# Design review: a minibinder against a Capnocytophaga tetratricopeptide repeat protein

An isoleucine stood out at this site, a nonpolar side chain in a loop that also held prolines, a lysine and an arginine. Next to that loop lay a mostly helical patch of leucines and positively charged residues. Both belonged to the target, a tetratricopeptide repeat protein from Capnocytophaga, and the binder was a helical miniprotein of 70 residues.

Target sequence: MLRFCLLCCLIPLFVHGQSVEEIRKAYTSASTTKEHTAQFYQLMQGVSTNTPLLQAYKGAALMMYAKQSGKLRQSLKEGKALIESAIEKEPENIELRMVRLSVQEHLPKIVPYRSDIEEDRKYIHEHIAQQPQPLKKYIENYFKDK

Starting binder: DAKEELRRIFRAYLQGDVGEEAVLSSFRSVFKNHGISVDEVEDLLKRARENKASLEETMEFVLLLLSDPE

A model of the two together, with the target as the first chain:
Amino acid sequence: MLRFCLLCCLIPLFVHGQSVEEIRKAYTSASTTKEHTAQFYQLMQGVSTNTPLLQAYKGAALMMYAKQSGKLRQSLKEGKALIESAIEKEPENIELRMVRLSVQEHLPKIVPYRSDIEEDRKYIHEHIAQQPQPLKKYIENYFKDK
Amino acid sequence: DAKEELRRIFRAYLQGDVGEEAVLSSFRSVFKNHGISVDEVEDLLKRARENKASLEETMEFVLLLLSDPE
């Protein structure tokens, strides 16, 4: 009884405690293994999508996890819609462009969501110098040599 | 079953017993038998070629599509 109540108290703190910094950290490794992809997906399930940025990360989680979800087409469709809607709301937000770029570069090549790669790379290249830290470094790290 | 047929011919391809065209012909046959239009299969194969998707990647995605409830 007491142990169950303690778990319930921690769950609300976890949901309210998710920050952009924690999401960015998890996103950095989200594509490296199936387990990391699933962990990022679970993280984003607990996040309110009350900003375009959070909406885009949730869309990315859906698309990256789609092959493991048992709902391939539904997950790809919903994830794409979340990313595109977020960018439509904030078309000049460089972080949203990086999220779309990373999704399109890591999806299977036969998925018909690859047409914005060159546009988003160009946008990021042209605007990254004006970005404040820590955002600038976070985006620069995506482009580090493989 | 359709997934097993695709796995079998892909294994034969990897062993050098059949060519790539035999695998692609099996994609068309399996999709036709599942009510997926020829246009959808040809579009998928066109995207795979244009984007330089490997036959392995294409095979994996086809198997996932056949298992998708939608």

All structures and outcomes here were computed, and no affinity was measured. In each round a script altered the baseline, meaning the best design up to that point, and the variant was compared with it.

In the starting model, binder residues Arg47 and Asn51 on helix 3 and Glu57 on helix 4 hydrogen-bonded to the backbone of the target loop at Lys109 and Ile110. Binder Phe61 lay against target Leu72, Ile110 and Val111. The binder's Glu60 and Leu64 met target Lys67, while its Leu65 and Asp68 met target Leu72 and Arg73.

## Helices 3 and 4 along the target's Ile110 loop

Round 1 made L44Y in helix 3, and for this variant predicted binding deteriorated. Binder Leu44 had made no consistent contact with the target, whereas the tyrosine rested on target Ile110 and Pro112. Packing also appeared elsewhere, against target Lys71, Lys109 and Arg114. However, binder Arg47 lost its hydrogen bond to the target's Ile110 backbone, Glu57 left target Pro108, and Asp68 lost its salt bridge to target Arg73. The larger ring may have shifted the binder, gaining surface contact at the expense of well-placed polar interactions.

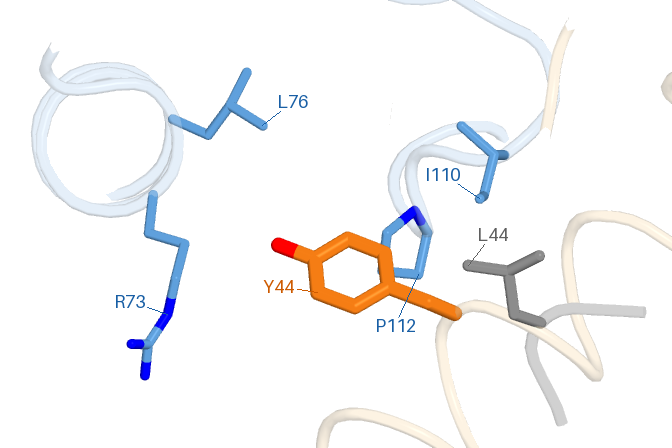
L44Y near target Arg73, Leu76, Ile110 and Pro112, with the old side chain in gray, the new one in orange and target residues in blue. The close-ups each come from a single predicted structure, whose polar contacts are dashed; the text counts only contacts that most of the models share.

Round 2 combined R47A with A53D, and here the pair sharply lowered predicted binding. Binder Arg47 had bonded to the backbone of target Ile110 and leaned on Pro112, while Ala53, in the loop between binder helices 3 and 4, had only grazed target Lys109 and Ile110. The variant could not be placed reliably on the target. Alanine has no side-chain hydrogen bond to offer, and aspartate may have been unwelcome near a nonpolar isoleucine, but the two effects could not be separated.

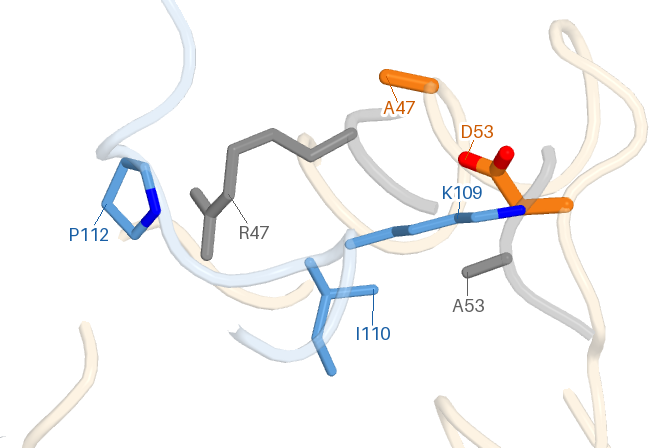
R47A and A53D, with the variant laid onto the earlier design's pose beside target Lys109, Ile110 and Pro112.

In the E57A variant of round 3, the modelled interaction was greatly weakened. Binder Glu57, early in helix 4, had lain against target Pro108 and hydrogen-bonded to the backbone of Lys109. With alanine there, no dependable arrangement of the complex emerged. A backbone hydrogen bond demands a particular distance and direction, so the glutamate probably helped fix the helix against the loop.

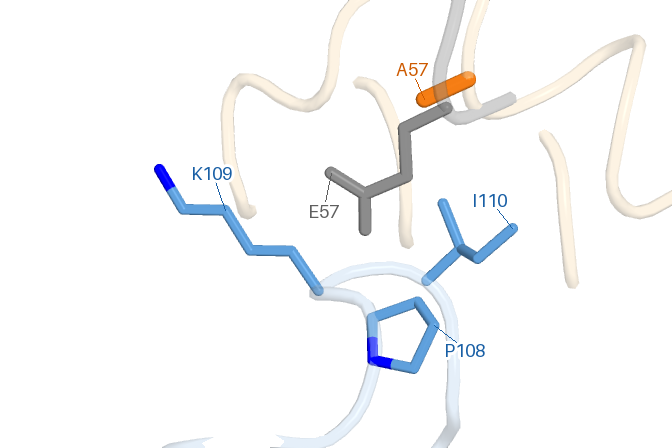
E57A beside target Pro108, Lys109 and Ile110.

With E57N in round 4, the complex was expected to form less readily. Binder Asn57 merely brushed target Ile110, keeping neither the contact with Pro108 nor the bond to Lys109. New packing between binder Glu60 and target Lys67 did not make up the difference. Asparagine can form hydrogen bonds but is shorter than glutamate and uncharged, which suggested that this position needed reach, charge or both.

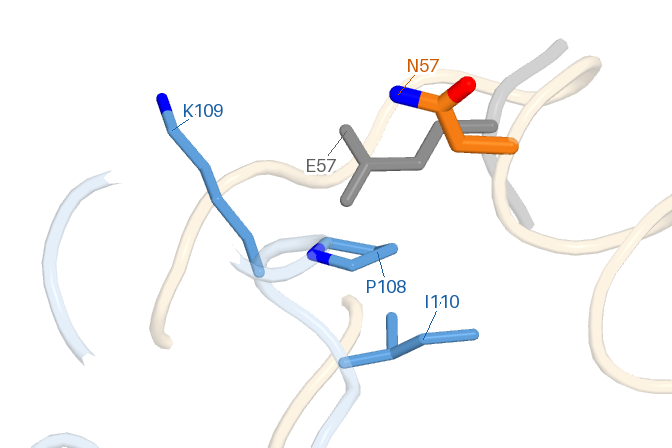
E57N with target Pro108, Lys109 and Ile110.

Round 5 looked at N51D, and the prediction was a large reduction in binding. Binder Asn51, at the end of helix 3, had rested against target Lys109 and bonded to its backbone. The aspartate variant had no trustworthy docked structure. The two side chains are nearly the same shape, but only the amide can donate a hydrogen bond. Losing that donor, or bringing a negative charge near a backbone carbonyl, could explain why an acid fared badly even beside a lysine.

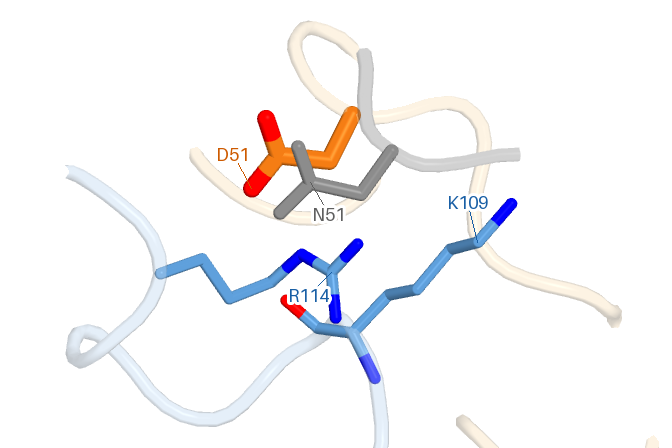
N51D near target Lys109 and Arg114.

Round 6 paired E57R with L64F, and computed binding strength was far below the baseline's. Binder Glu57 had engaged target Pro108 and Lys109, and binder Leu64 had touched target Lys67. The variant's placement was too uncertain to assign new contacts. Reversing the charge beside a positive loop was a plausible cause, in keeping with the earlier losses at position 57, although the bulkier phenylalanine could have contributed.

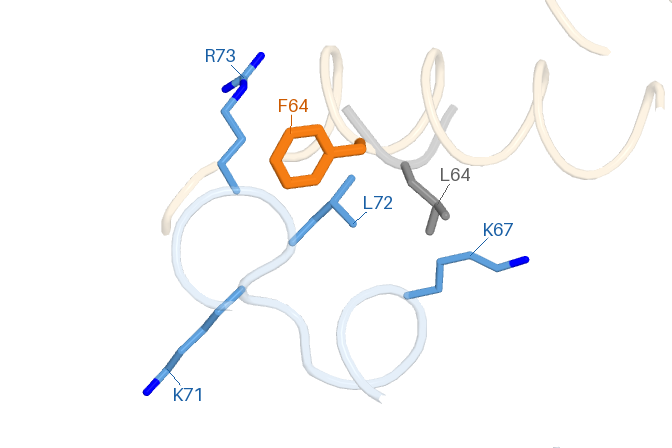
L64F, with the variant superimposed on the earlier design's pose near target Lys67, Lys71, Leu72 and Arg73.

## The binder's tail and the surface from target Leu72 to Ile110

For the D68W variant in round 7, predicted binding deteriorated severely. Binder Asp68, in the tail after helix 4, had bonded to the backbone of target Leu72, nestled against Leu72 and Arg73, and formed a salt bridge with that arginine. Tryptophan left the binder without a convincing position. This positive edge of the site apparently suited a compact acid much better than a large neutral ring.

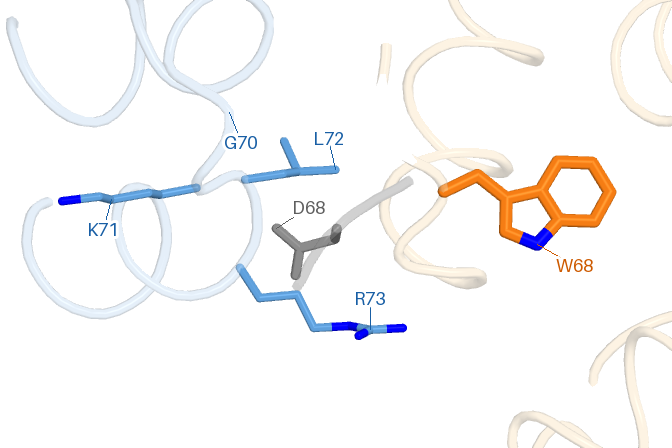
D68W, with the variant laid onto the earlier design's pose beside target Gly70, Lys71, Leu72 and Arg73.

Round 8 introduced R47W and T58A, which together lowered predicted binding by a wide margin. Binder Arg47 had held the target loop at Ile110 and Pro112, whereas binder Thr58 on helix 4 had scarcely reached Ile110. No reliable complex was obtained. The old contacts made the loss of arginine the likelier cause, but neither change was tested alone.

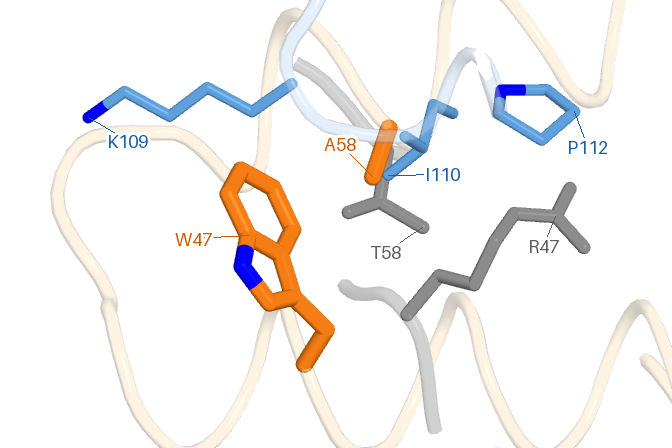
R47W and T58A, with the variant overlaid on the earlier design's pose near target Lys109, Ile110 and Pro112.

In the F61G variant of round 9, the computed interaction was much weakened. Binder Phe61 had spanned both parts of the site, touching target Leu72 on one side and Ile110 and Val111 on the other. The glycine variant found no well-defined binding mode. Removing the ring probably emptied the nonpolar center of the interface, and glycine may also have loosened helix 4.

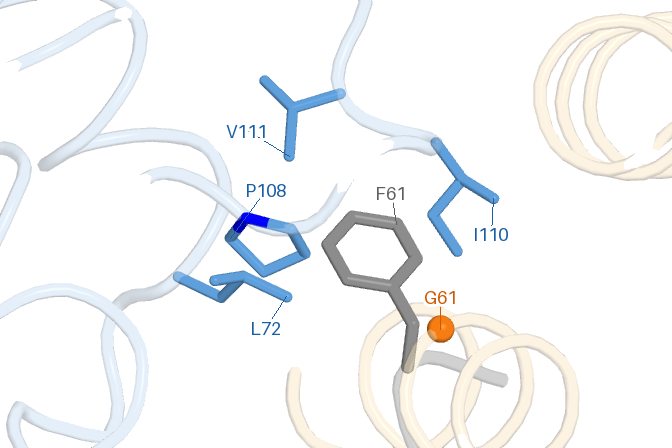
F61G, with the variant laid onto the earlier design's pose among target Leu72, Pro108, Ile110 and Val111.

With F61I in round 10, the complex was predicted to form less readily. Binder Ile61 still reached target Leu72 and Ile110 and added Lys67 and Pro108, but it lost Val111. Nearby, binder Glu60 and Leu64 gained packing on target Lys67 and Leu72 respectively, while binder Asp68 stopped packing against Leu72. A nonpolar replacement cost less than glycine had, yet the branched side chain seemed to fill this space less well than the longer, flat ring.

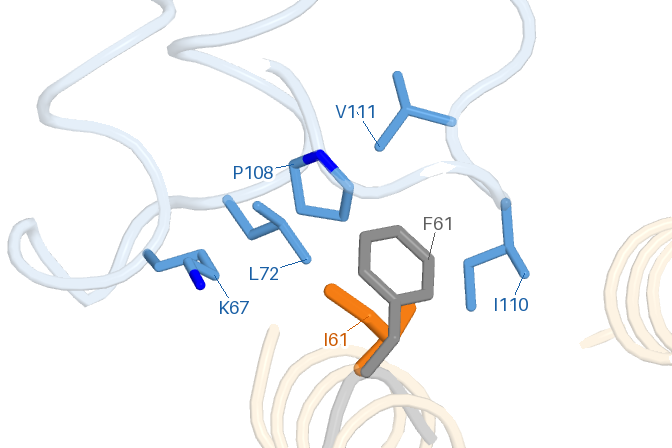
F61I among target Lys67, Leu72, Pro108, Ile110 and Val111.

## The connecting loop and its flanking helices

Round 11 looked at S54P, and the prediction was enhanced binding. Binder Ser54, in the loop leading into helix 4, had no lasting target contact, and the proline only skimmed target Lys109. The contacts therefore did not explain the gain. Proline restricts the backbone and may have steadied the turn between the two helices that faced the target. S54P was carried forward into the baseline.

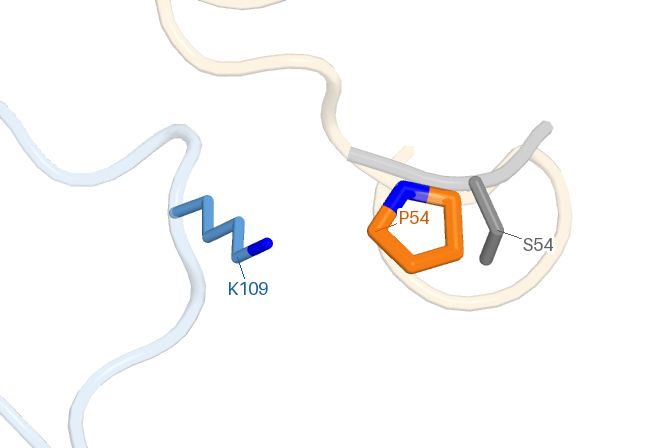
S54P beside target Lys109.

Round 12 added I36V and L44Y, and modelled binding strength came out lower than for the new baseline. Binder position 36, in a loop, went from no regular contact to a faint one with target Arg73. Binder Leu44 by now rested on target Ile110, and tyrosine extended that contact to Pro112, while binder Ala53 settled against target Lys109. As in round 1, binder Arg47 lost its bond to the Ile110 backbone. The repetition suggested that tyrosine interfered with that bond, though a cost from I36V could not be excluded.

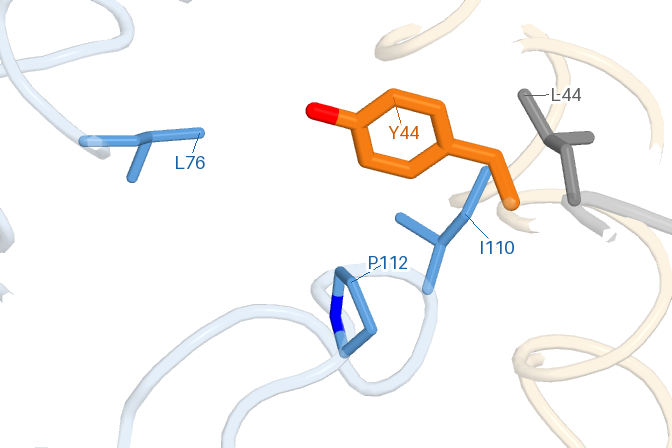
L44Y near target Leu76, Ile110 and Pro112.

For the variant with R47I and L64D in round 13, predicted binding deteriorated markedly. Binder Ile47 lay against target Ile110 and Pro112 but could not supply the arginine's hydrogen bond. Binder Asp64 touched target Lys67, as leucine had, without forming a salt bridge. Added contacts from binder Ala53 and Asp68, including a backbone hydrogen bond between Asp68 and target Arg73, did not compensate. Either the missing bond at the loop or an unpaired charge at the interface might have been responsible.

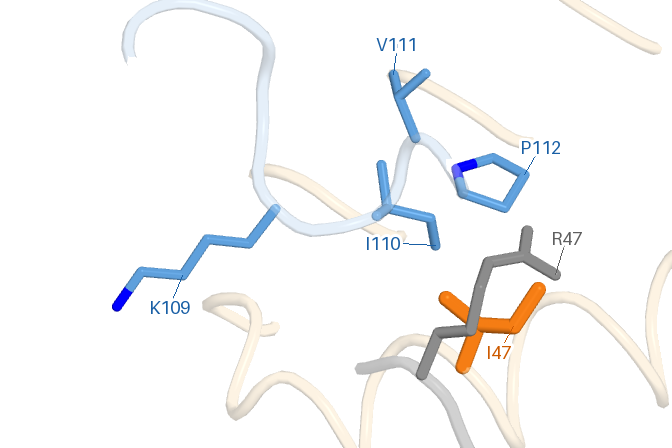
R47I against target Lys109, Ile110, Val111 and Pro112.

Round 14 made R47S and L64A, and here the pair raised predicted binding. Where binder Arg47 had bonded to the backbone of target Ile110 alone, Ser47 bonded to the backbone at Lys109, Ile110 and Val111 and fitted against Ile110 and Pro112. Binder Ala64 kept the contact with target Lys67. Target Arg73 lost its salt bridge to binder Asp68 but gained a backbone hydrogen bond from binder Gly35 and packing from Ile36, and binder Asn51 reached target Arg114.

A short hydroxyl side chain may have let the loop approach closely while satisfying its backbone, a combination that alanine, tryptophan and isoleucine could not offer. Every change at position 47 had come with a partner, however, so the credit belonged to the pair. Both joined S54P in the baseline.

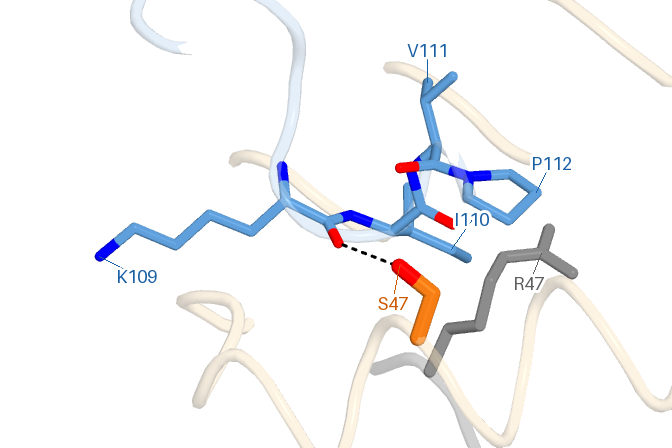
R47S against target Lys109, Ile110, Val111 and Pro112.

## The target's Arg73 edge and the binder behind the interface

In round 15, with E40I and A48S in helix 3, the modelled interaction was substantially weakened. In this baseline, binder Glu40 formed salt bridges with target Arg73 and Lys77, whereas isoleucine made only glancing contact with Arg73. Binder Ala48 had sat against target Ile110, which serine hardly touched. Binder Ala53 and Thr58 gained contact with Ile110, but Gly35 and Ile36 let go of target Arg73, and Ser47 lost its bond to target Val111. Lost charge pairing and a more polar neighbor for Ile110 were both credible causes.

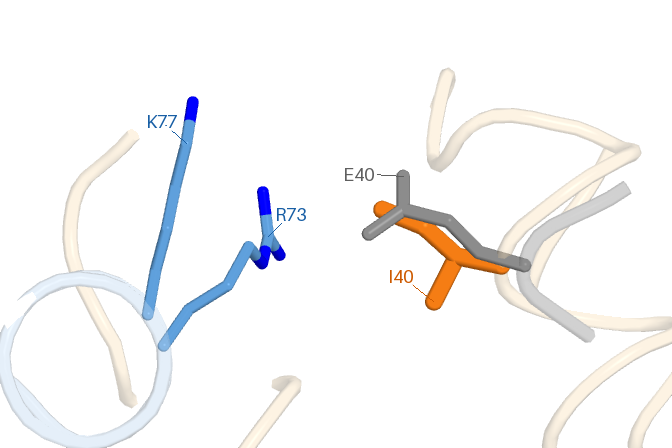
E40I near target Arg73 and Lys77.

With F10K and E40V in round 16, the complex was expected to form far less readily. Binder Val40 kept neither salt bridge, and Lys10 in binder helix 1 lost the phenylalanine's marginal contact with target Ile110. Again binder Gly35 and Ile36 released target Arg73 as Ala53 and Thr58 met target Ile110, and this time Ser47 lost its bond to target Lys109. Similar rearrangements in both rounds pointed to Glu40 as an anchor, although a lysine in place of Phe10 could also have disturbed the binder's fold.

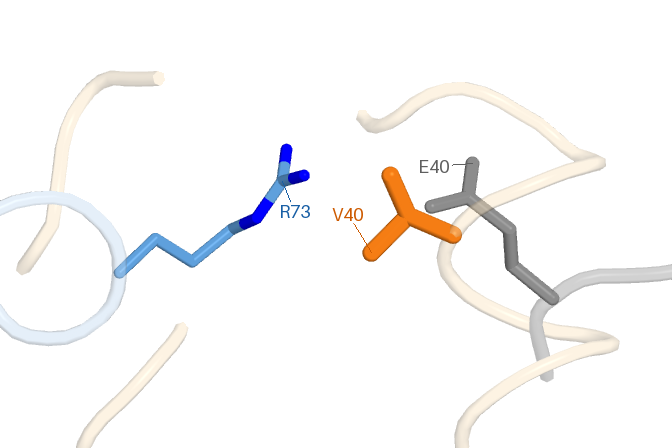
E40V near target Arg73, with the old binder laid onto the new pose.

Round 17 looked at L55A, and the prediction was greatly reduced binding. Neither leucine nor alanine at this binder position, at the start of helix 4, made sustained contact with the target, so the interface offered no explanation. The leucine may have supported the binder's own packing.

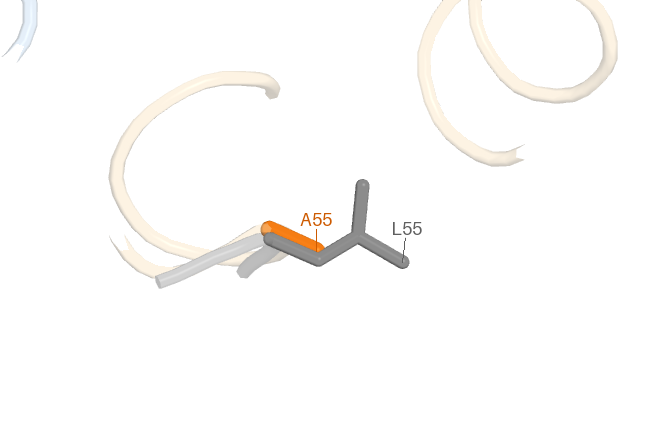
L55A, with no target residue close enough to be drawn.

Round 18 made E20R, and computed binding strength seemed about level with the baseline's. Binder position 20, in helix 2, had no stable target contact with either side chain, which probably explained why a charge reversal mattered so little. The change was not kept.

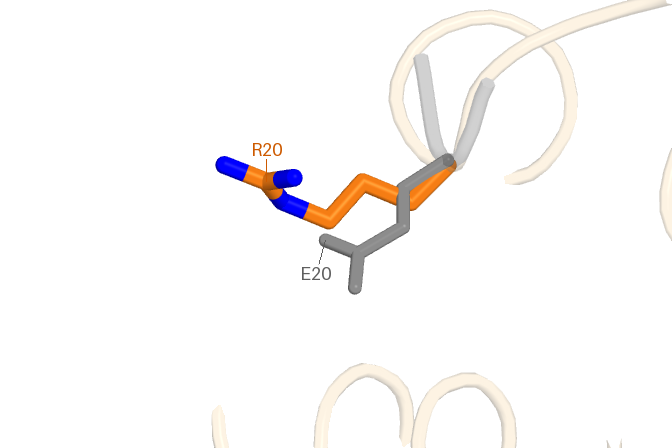
E20R, with no target residue near enough to appear.

## The interface as a whole

The best design was the one from round 14, carrying R47S, S54P and L64A. Its predicted binding was far better than the starting binder's, and its interface was modelled with confidence.

Final binder: DAKEELRRIFRAYLQGDVGEEAVLSSFRSVFKNHGISVDEVEDLLKSARENKAPLEETMEFVLALLSDPE

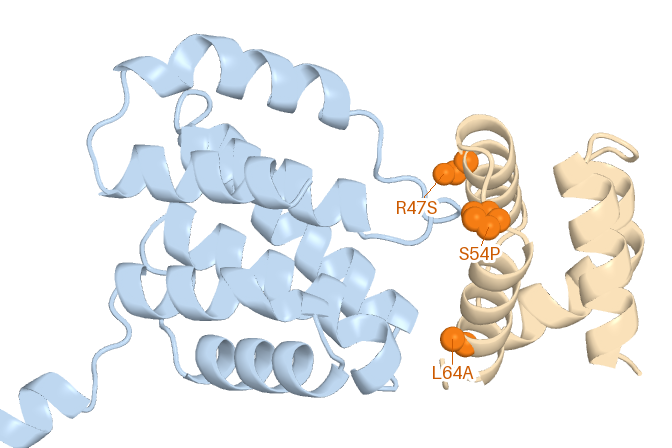
The whole final complex, with the target in pale blue, the binder in pale orange and side chains that differ from the start as orange spheres.

Along the target's Ile110 loop, the predictions favored polar side chains that fitted the backbone: serine at binder position 47, asparagine at 51 and glutamate at 57. At the center they favored an aromatic ring, with binder Phe61 finally touching target Leu72, Leu76, Pro108, Ile110 and Val111. Modest nonpolar side chains surrounded it, with binder Leu44 and Ala48 on target Ile110, Ala64 on target Lys67, and Leu65 on target Leu72 and Arg73. The support for Ser47 and Ala64 applied to them jointly.

At the target's positive rim, the favored design presented acids. Binder Glu40 paired with target Arg73 and Lys77, Glu60 with target Lys67, and Glu70 with target Arg73, while Asp68 bonded to the target backbone at Leu72 and Arg73. Behind the interface, the predictions preferred proline at binder position 54 and leucine at 55, possibly for holding the helices in place.

The predictions disfavored tyrosine at binder position 44, aspartate at 51, tryptophan at 68, and smaller side chains at 55, 57 or 61, as well as isoleucine in place of the Phe61 ring. Nonpolar replacements for Glu40 also fared poorly, though only paired changes tested them. Across the rounds, extra packing generally did not repay the loss of a hydrogen bond to the backbone of the target loop.